**Computed mutational notes on a minibinder for a putative isochorismatase family protein**

The target, a putative isochorismatase family protein, poses a mixed chemical problem. The patch considered here sets acidic and basic side chains close together, with small hydrophobic residues and glycine-containing loops between them. A binder has to match charges of both signs while also covering greasy surface. All structures and all binding effects described below are computed predictions; none has been measured.

Target sequence: MEKTALLIIDMQNDFVLEGRPLKVAGARLVIPKIQAVLGEFRKRSLPVFHVLRVHRADGSDVEITRQDLFRKSPFAVEGTPGAAVIGELEPRSGEYILTKTRMSAFIGTELDLMLRTLGVTRLFVCGIQTPNCIRTTVFDGIAYNYPVVLVDDATGASSEEVHRANVRDMQNIGVRIAKAADVPGLLD

Starting minibinder, the first baseline: GEDIKFPLDDMDDPRKAEAEIEKISSKKGLTDKQITAVIIEVMKKKPKSEKEFYDYLDKLIEKYK

Predicted starting complex, target first:
Amino acid sequence: MEKTALLIIDMQNDFVLEGRPLKVAGARLVIPKIQAVLGEFRKRSLPVFHVLRVHRADGSDVEITRQDLFRKSPFAVEGTPGAAVIGELEPRSGEYILTKTRMSAFIGTELDLMLRTLGVTRLFVCGIQTPNCIRTTVFDGIAYNYPVVLVDDATGASSEEVHRANVRDMQNIGVRIAKAADVPGLLD
Amino acid sequence: GEDIKFPLDDMDDPRKAEAEIEKISSKKGLTDKQITAVIIEVMKKKPKSEKEFYDYLDKLIEKYK
């Protein structure tokens, strides 16, 4: 029996809401599909990981390419509303909050340890942004020998061209590309 | 073609519709949270014409105002 977990990547106020430091254009467009997928996992009591970028206020854990941006306009700062999951995807008791300081959910985190401990053997991935945190997490997931299903229409980027190119790259390395509507059948 | 469809029906990139919703809703004084709710409802409704899109958008703006 295959145990599947859902990773919802970076659906945080600072990345989704208008006027926020690293708002991703198009992020709000995928919320209904993420809600649909999340609902299917909740119905089946399957593991859900809310994967969040969270930085120390002093920027000491920010990667080198974003340090200047963080100094000018701090983002995803621990303990601020900006770092919180958007209300439309409010985490429930029993769902996991996994924090990261890099694009990939696997880098410097307990994700692989938790997945192995829970007996998870397949990952479903949704959220933002397709060319960044999604891509790096998916590539690392494959590298750690997890079968990965990318939920295409529950995954967003600021450009459709960029989204399509990255989905194609993921498909070419063996990632399964699905739509939110296909998820119930893939879980049953 | 026969019709010029508003982006939500035949658009390859729904981000244009998102931008239009944002523009109109912001001008009407909706908050970021209210605008997000409007965007979500429009995406679920999937209006099939320019007239339906704007009629529905107007209804939602009054609902959240």

On the target, the basic residues are Arg20, Lys23 and Arg28, and the acidic ones are Glu18, Glu88 and Glu160. Leu17, Leu29, Ile31 and Pro32 supply hydrophobic surface. Each mutant is compared with the baseline of its moment, and a mutation is carried forward only where the text says so.

1. The first mutant carries Lys44Ile, in helix 2 of the binder. The baseline has no reliably placed complex, so no contact can be assigned to Lys44. When introduced into this binder, Lys44Ile has no predicted effect on binding to the target. Ile44 has no dependable contacts either, so the structure does not explain the result. The baseline stays.

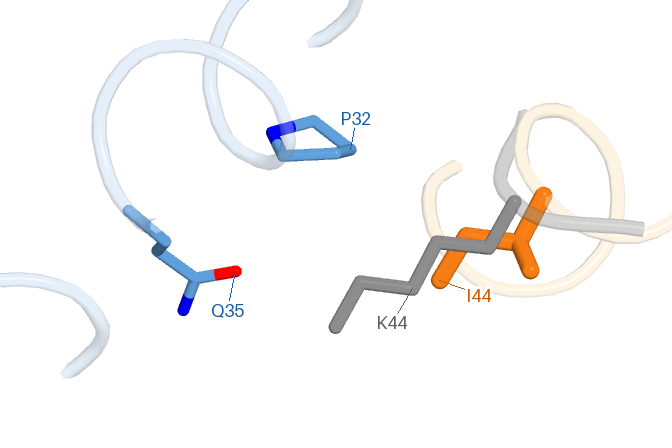
Close-up of Lys44Ile near the target's Pro32 and Gln35, with the old side chain in gray, the new one in orange and the target's residues in blue. Here and below, any dashes link polar atoms that lie close in one sampled model; some don't hold up in repeat predictions, and the text doesn't count them.

2. Ile35Val shortens a hydrophobic side chain in helix 2, again with no trustworthy contacts beforehand. Carrying Ile35Val, the binder is predicted to be unchanged in binding relative to the baseline, which is kept. The placement remains uncertain. Both residues are aliphatic and similar in size, which may be why little changes.

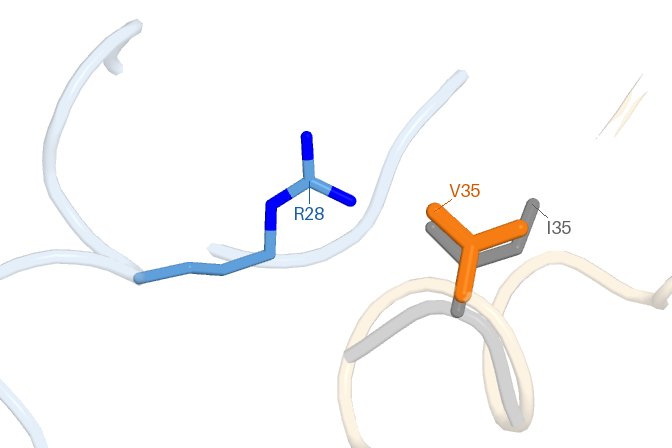
Close-up of Ile35Val beside the target's Arg28.

3. This mutant combines Ile39Trp and Ile40Arg, neighbors in helix 2 whose original contacts are unresolved. According to the structural model, the pair decreases binding to the target, and the baseline stands. No reliable contacts appear for Trp39 or Arg40. A bulky aromatic ring and a new positive charge both replace aliphatic side chains, and their effects cannot be separated.

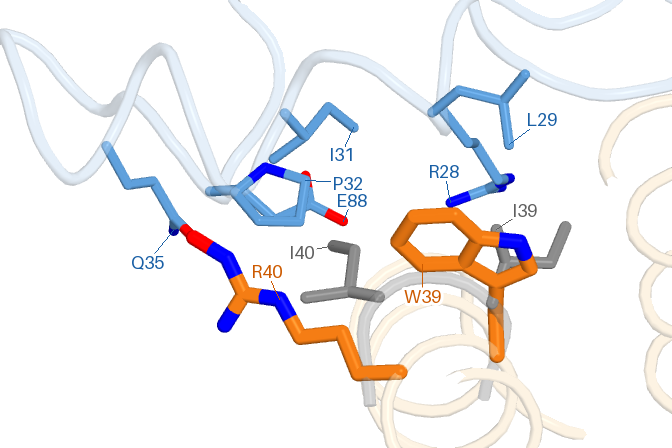
Close-up of Ile40Arg and Ile39Trp with the target's Arg28, Leu29, Ile31, Pro32, Gln35 and Glu88.

4. Glu22Phe replaces an acidic side chain in helix 1 with an aromatic one; the model cannot yet say what Glu22 touches. Our calculations indicate that Glu22Phe disfavors complex formation with the target, so it is not kept. Phe22 has no firm contacts. Loss of a negative charge near the basic Arg28 of the target is a possible reason.

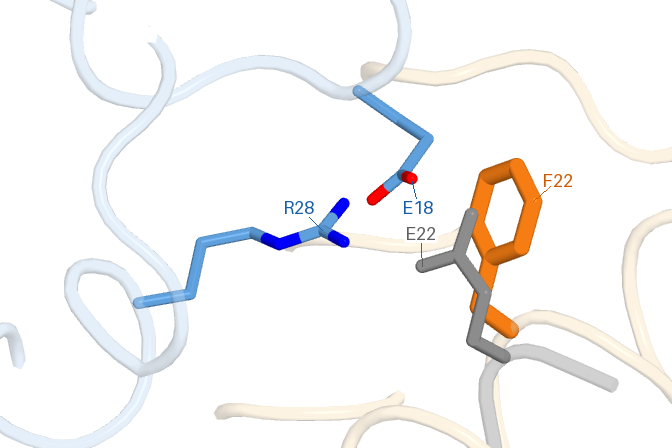
Close-up of Glu22Phe with the target's Glu18 and Arg28.

5. Thr36Ala, in helix 2, removes a hydroxyl group whose partners are not yet defined. I'd call Thr36Ala a predicted loser for binding the target, and the baseline is unchanged. Ala36 gains no dependable contact. Alanine's side chain cannot hydrogen-bond, which may matter at a site this polar.

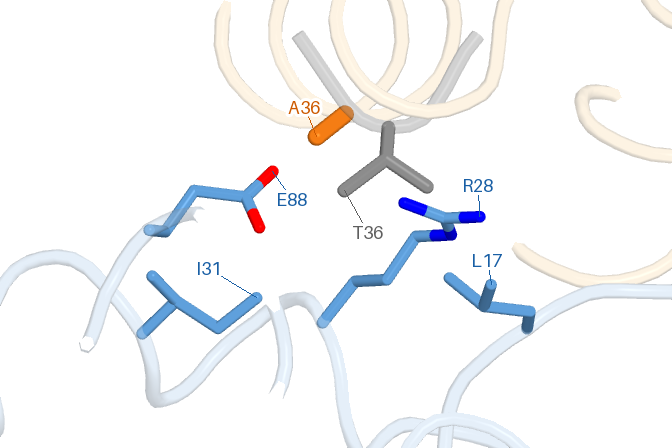
Close-up of Thr36Ala with the target's Leu17, Arg28, Ile31 and Glu88.

6. Glu18Arg reverses the charge at a helix 1 position whose contacts are still unresolved. The mutation is worth a look, because it is predicted to impair binding to the target; Glu18 is retained. Arg18 is not confidently placed. Repulsion from the target's basic residues would be consistent with the loss.

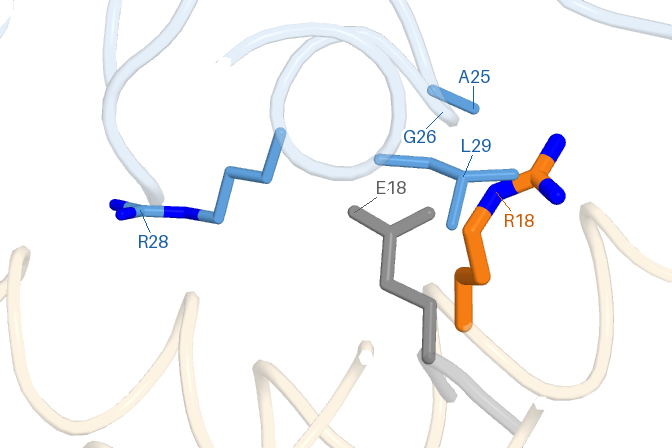
Close-up of Glu18Arg with the target's Ala25, Gly26, Arg28 and Leu29.

7. Glu18Asp tests the same position with its negative charge preserved, from the same unresolved starting point. When introduced into this binder, Glu18Asp impairs predicted binding to the target and is dropped. Asp18 shows no reliable contact. Since the charge is unchanged, the shorter side chain is the likelier cause.

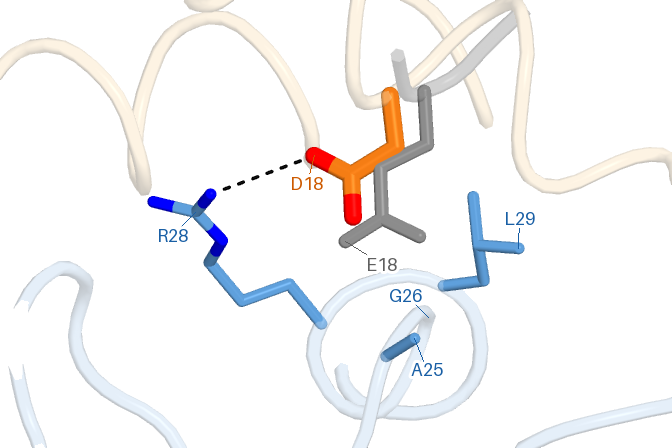
Close-up of Glu18Asp with the target's Ala25, Gly26, Arg28 and Leu29.

8. Glu18His puts an imidazole ring at this position, where the old contacts remain undefined. Carrying Glu18His, the binder is predicted to be impaired in binding relative to the baseline, which again stays. His18 finds no firm placement. Histidine lacks glutamate's negative charge, a plausible disadvantage beside basic residues.

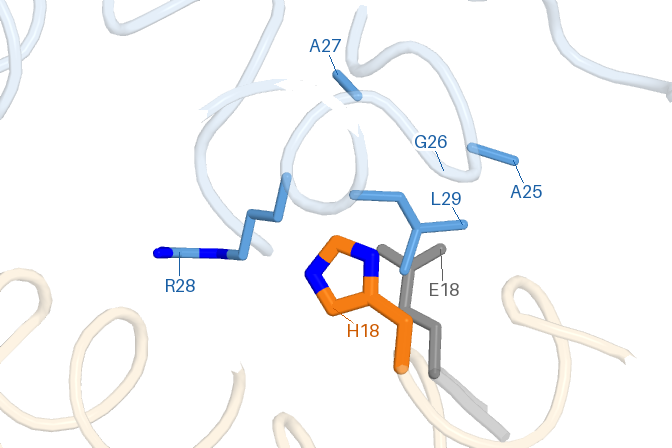
Close-up of Glu18His with the target's Ala25, Gly26, Ala27, Arg28 and Leu29.

9. Ile39Val makes a small cut in a helix 2 side chain that has no resolved contacts. According to the structural model, Ile39Val increases binding to the target, and it becomes part of the new baseline. Val39 now lightly touches the target's Arg28 and Leu29. The slimmer aliphatic side chain may suit this surface better, though such slight contacts explain little.

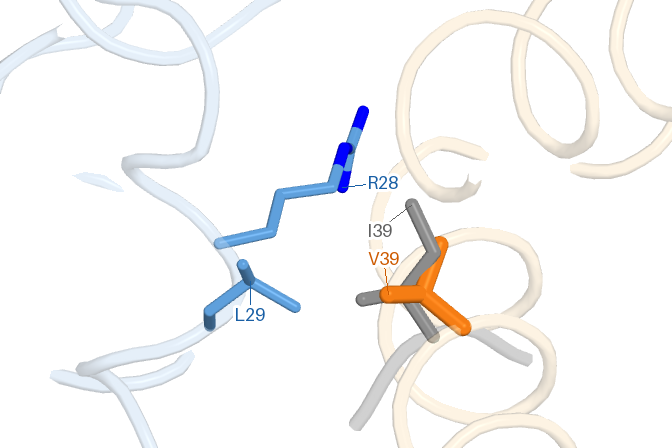
Close-up of Ile39Val with the target's Arg28 and Leu29.

10. With contacts now visible in the baseline, this mutant pairs Glu18His with Ile35Tyr. Glu18 forms a salt bridge with the target's Lys23, hydrogen-bonds to the backbone of Gly26 and packs against Gly26 and Arg28; Ile35 also packs against Arg28. Our calculations indicate that the pair strongly disfavors complex formation with the target, so neither is kept. The confident placement is lost for both new residues. Losing the Glu18 salt bridge probably contributes, but the share due to Tyr35 is unknown.

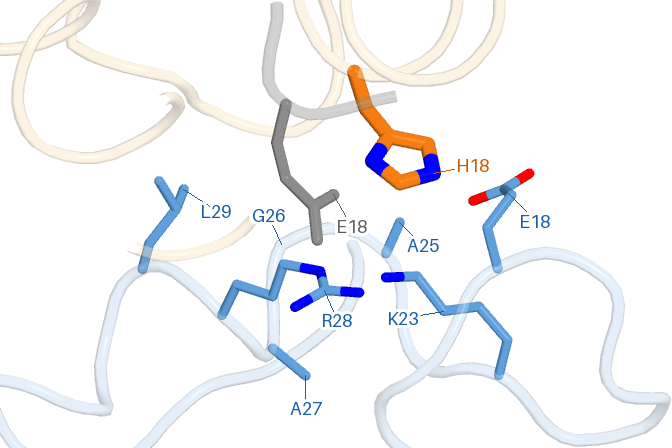
Close-up of Glu18His, laid onto the earlier design's pose, with the target's Glu18, Lys23, Ala25, Gly26, Ala27, Arg28 and Leu29.

11. Pro14Lys, in helix 1, is combined with Ser49Thr, in a loop. Pro14 packs against the target's Leu29, whereas Ser49 has no steady contact. I'd call this pair a clear predicted winner for binding the target, by a large margin, and both mutations enter the baseline. Lys14 only grazes Leu29, and Thr49 still touches nothing steadily. Elsewhere in the binder, Met11 and Asp12 now pack against the target's Glu160, and Asp12 hydrogen-bonds to its backbone. Arg15 loses its packing on Ala25 and Gly26, and Asp32 loses a backbone hydrogen bond to Arg28. The new Glu160 contacts may underlie the gain, but the two mutations are not separated.

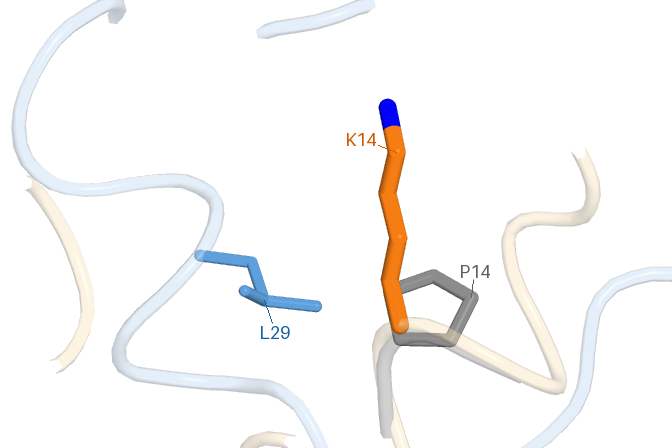
Close-up of Pro14Lys beside the target's Leu29.

12. Thr36Phe returns to helix 2, where Thr36 hydrogen-bonds to the target's Arg28 and Glu88 and packs against Glu88. The mutation is worth a look, because it is predicted to impair binding to the target; Thr36 stays. Phe36 packs against Arg28, Ile31, Pro32 and Glu88, yet the binder's Ile35 and Val39 lose their packing on Arg28, and its Glu18 shifts from Gly26 to Leu29. Phenylalanine's side chain, like alanine's, cannot replace the threonine hydrogen bonds.

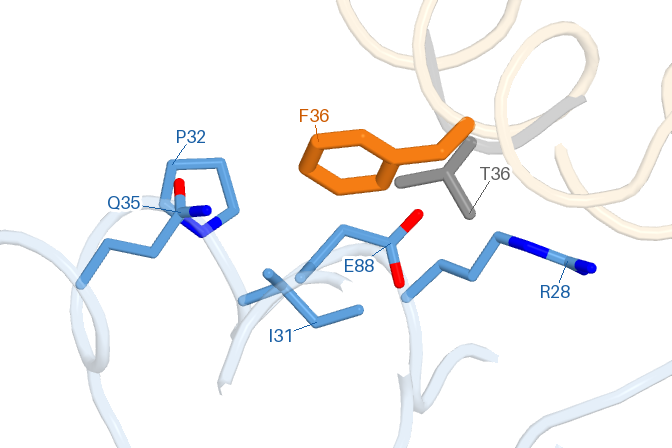
Close-up of Thr36Phe with the target's Arg28, Ile31, Pro32, Gln35 and Glu88.

13. Arg15Asn and Glu22Ile both fall in helix 1. Arg15 forms a salt bridge with the target's Glu160, hydrogen-bonds to the backbone of Ala157 and packs against Ser158, Ser159 and Glu160. Glu22 bridges to Lys23 and Arg28 and packs against the target's Glu18 and Arg28. When introduced into this binder together, the two mutations severely impair predicted binding to the target, and the baseline holds. Asn15 keeps only a hydrogen bond to the backbone of Ser158, and Ile22 only packing on Glu18. Loss of salt bridges at both positions is the likely reason, in unknown proportions.

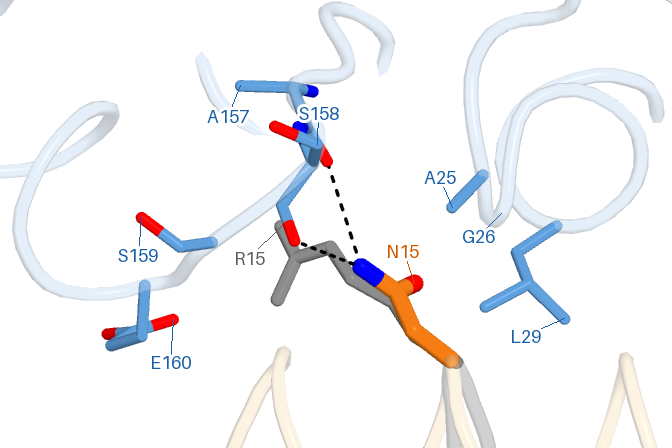
Close-up of Arg15Asn with the target's Ala25, Gly26, Leu29, Ala157, Ser158, Ser159 and Glu160.

14. Lys33Arg exchanges one basic side chain for another in helix 2; Lys33 packs against the target's Gly87. Carrying Lys33Arg, the binder is predicted to be improved in binding relative to the baseline, and the mutation is adopted. Arg33 keeps the Gly87 packing and adds a salt bridge with Glu88. The binder's Glu18 also gains a hydrogen bond to the backbone of Ala27, and the backbone of Asp32 one to Arg28. The added charge pairing is a reasonable explanation.

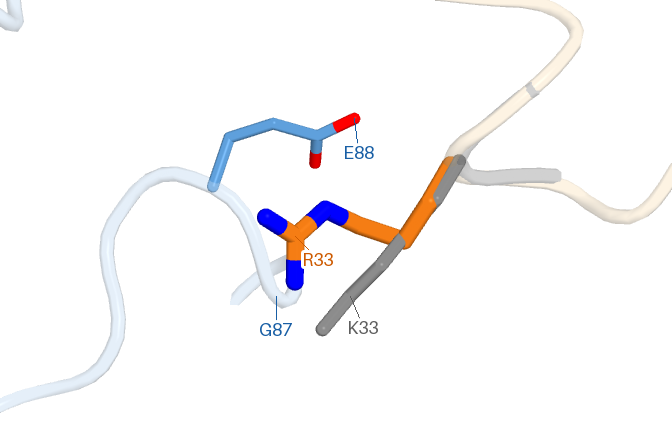
Close-up of Lys33Arg with the target's Gly87 and Glu88.

15. Glu22Thr is joined here by Arg33Lys, which undoes the mutation just adopted. Glu22 bridges to the target's Lys23 and Arg28 despite lying near its like-charged Glu18; Arg33 holds Gly87 and Glu88. According to the structural model, the pair greatly decreases binding to the target, and the baseline remains. Thr22 keeps a hydrogen bond to Arg28 and packing on Glu18, while Lys33 merely brushes Glu88. The binder's Glu18 gains a bridge to Arg28 but loses its contacts with Gly26 and Ala27. Weaker charge pairing at both positions probably contributes.

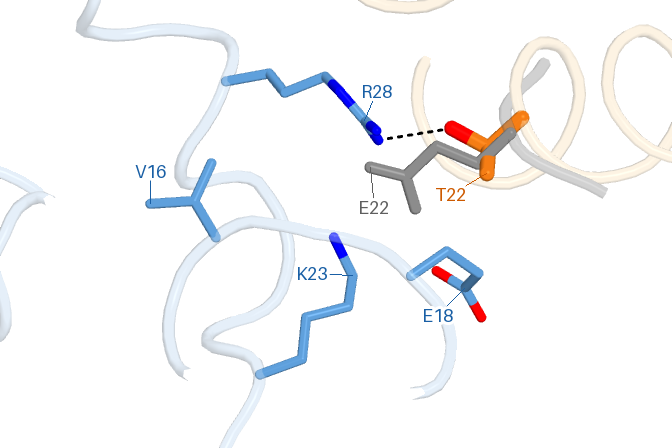
Close-up of Glu22Thr with the target's Val16, Glu18, Lys23 and Arg28.

16. Lys14Ile and Glu22Arg are introduced together in helix 1. Lys14 only skims the target's Leu29, while Glu22 has the salt bridges described above. Our calculations indicate that the pair strongly disfavors complex formation with the target, and it is rejected. The model no longer places either new residue confidently. Arg22 would face Lys23 and Arg28 with like charge, a likely problem, though the contribution of Ile14 is not isolated.

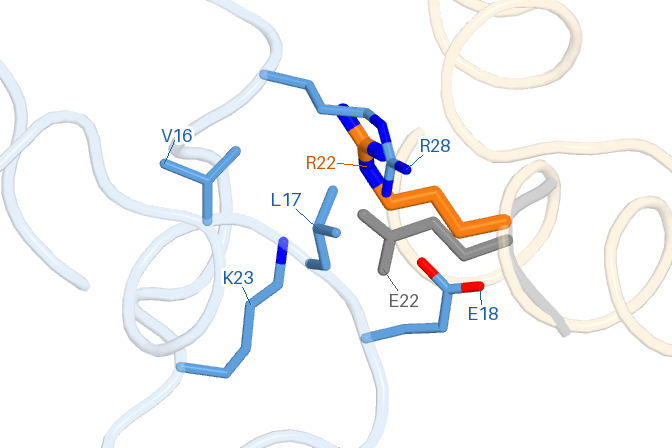
Close-up of Glu22Arg, laid onto the earlier design's pose, with the target's Val16, Leu17, Glu18, Lys23 and Arg28.

17. Arg33Ala removes the side chain that packs against the target's Gly87 and bridges to Glu88. I'd call Arg33Ala a predicted loser for binding the target, and Arg33 stays. Ala33 scarcely reaches Glu88. The hydrogen bonds from the binder's Glu18 to Ala27, Asp32 to Arg28 and Thr36 to Glu88 also disappear, although Thr36 gains packing on Arg28. Loss of the positive charge opposite Glu88 is the simplest reason.

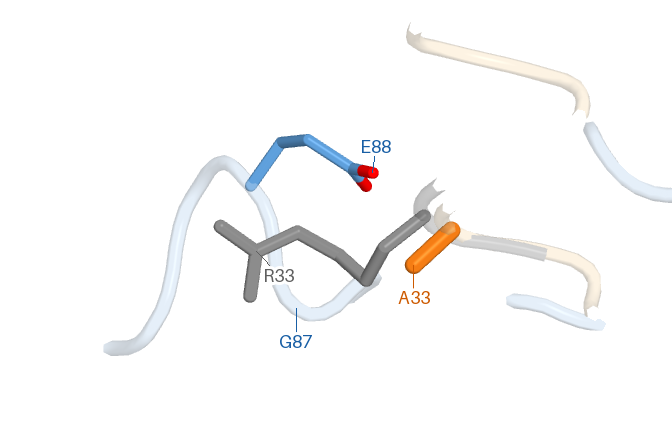
Close-up of Arg33Ala with the target's Gly87 and Glu88.

18. Ser25Ala alters a helix 1 residue with no steady target contact. The mutation is worth a look, because it is predicted to impair binding to the target, leaving the baseline as it was. Ala25 also touches nothing steadily. The binder's Glu18 loses its hydrogen bond to the backbone of Ala27, but the contacts do not show how position 25 causes this.

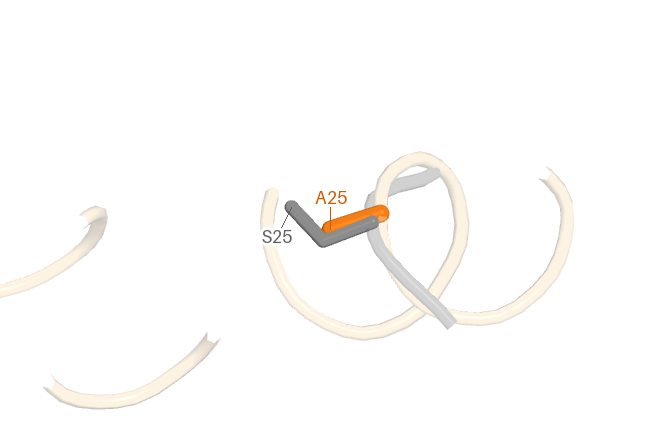
Close-up of Ser25Ala, with no target residue close enough to be drawn.

The overall best design is therefore the baseline carrying Pro14Lys, Lys33Arg, Ile39Val and Ser49Thr, predicted to bind far better than the starting minibinder.

Final minibinder: GEDIKFPLDDMDDKRKAEAEIEKISSKKGLTDRQITAVVIEVMKKKPKTEKEFYDYLDKLIEKYK

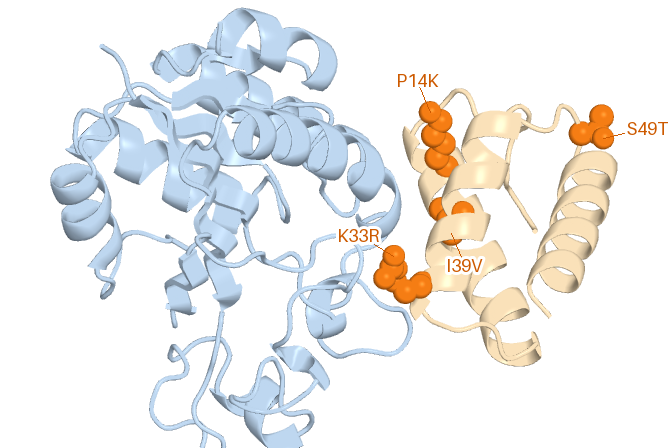
The whole final complex, with the target in pale blue, the binder in pale orange and the side chains that differ from the start as orange spheres.

The predictions favor a binder that answers this target's charges in kind. In helix 1, position 18 wants glutamate: arginine, histidine and even the shorter aspartate are all predicted to be worse. Position 22 also appears to want glutamate, facing Lys23 and Arg28; phenylalanine alone is unfavorable, while isoleucine, threonine and arginine fail only in combinations. Arg15 pairs with the target's Glu160, but its importance rests on one double mutant.

In helix 2, position 33 favors arginine, opposite Glu88, over lysine or alanine. Position 36 favors threonine, small and able to hydrogen-bond; alanine and phenylalanine both do worse. Around Arg28, Leu29 and Pro32, modest aliphatic side chains seem suitable at positions 35, 39 and 40. Valine is favored at 39 and neutral at 35, whereas the larger or charged replacements there were tried only in pairs. The large gain from Pro14Lys with Ser49Thr cannot be assigned to either one. What the predictions advise against is reversing or removing charge opposite the target's charged residues, and trading hydrogen bonds for hydrophobic bulk.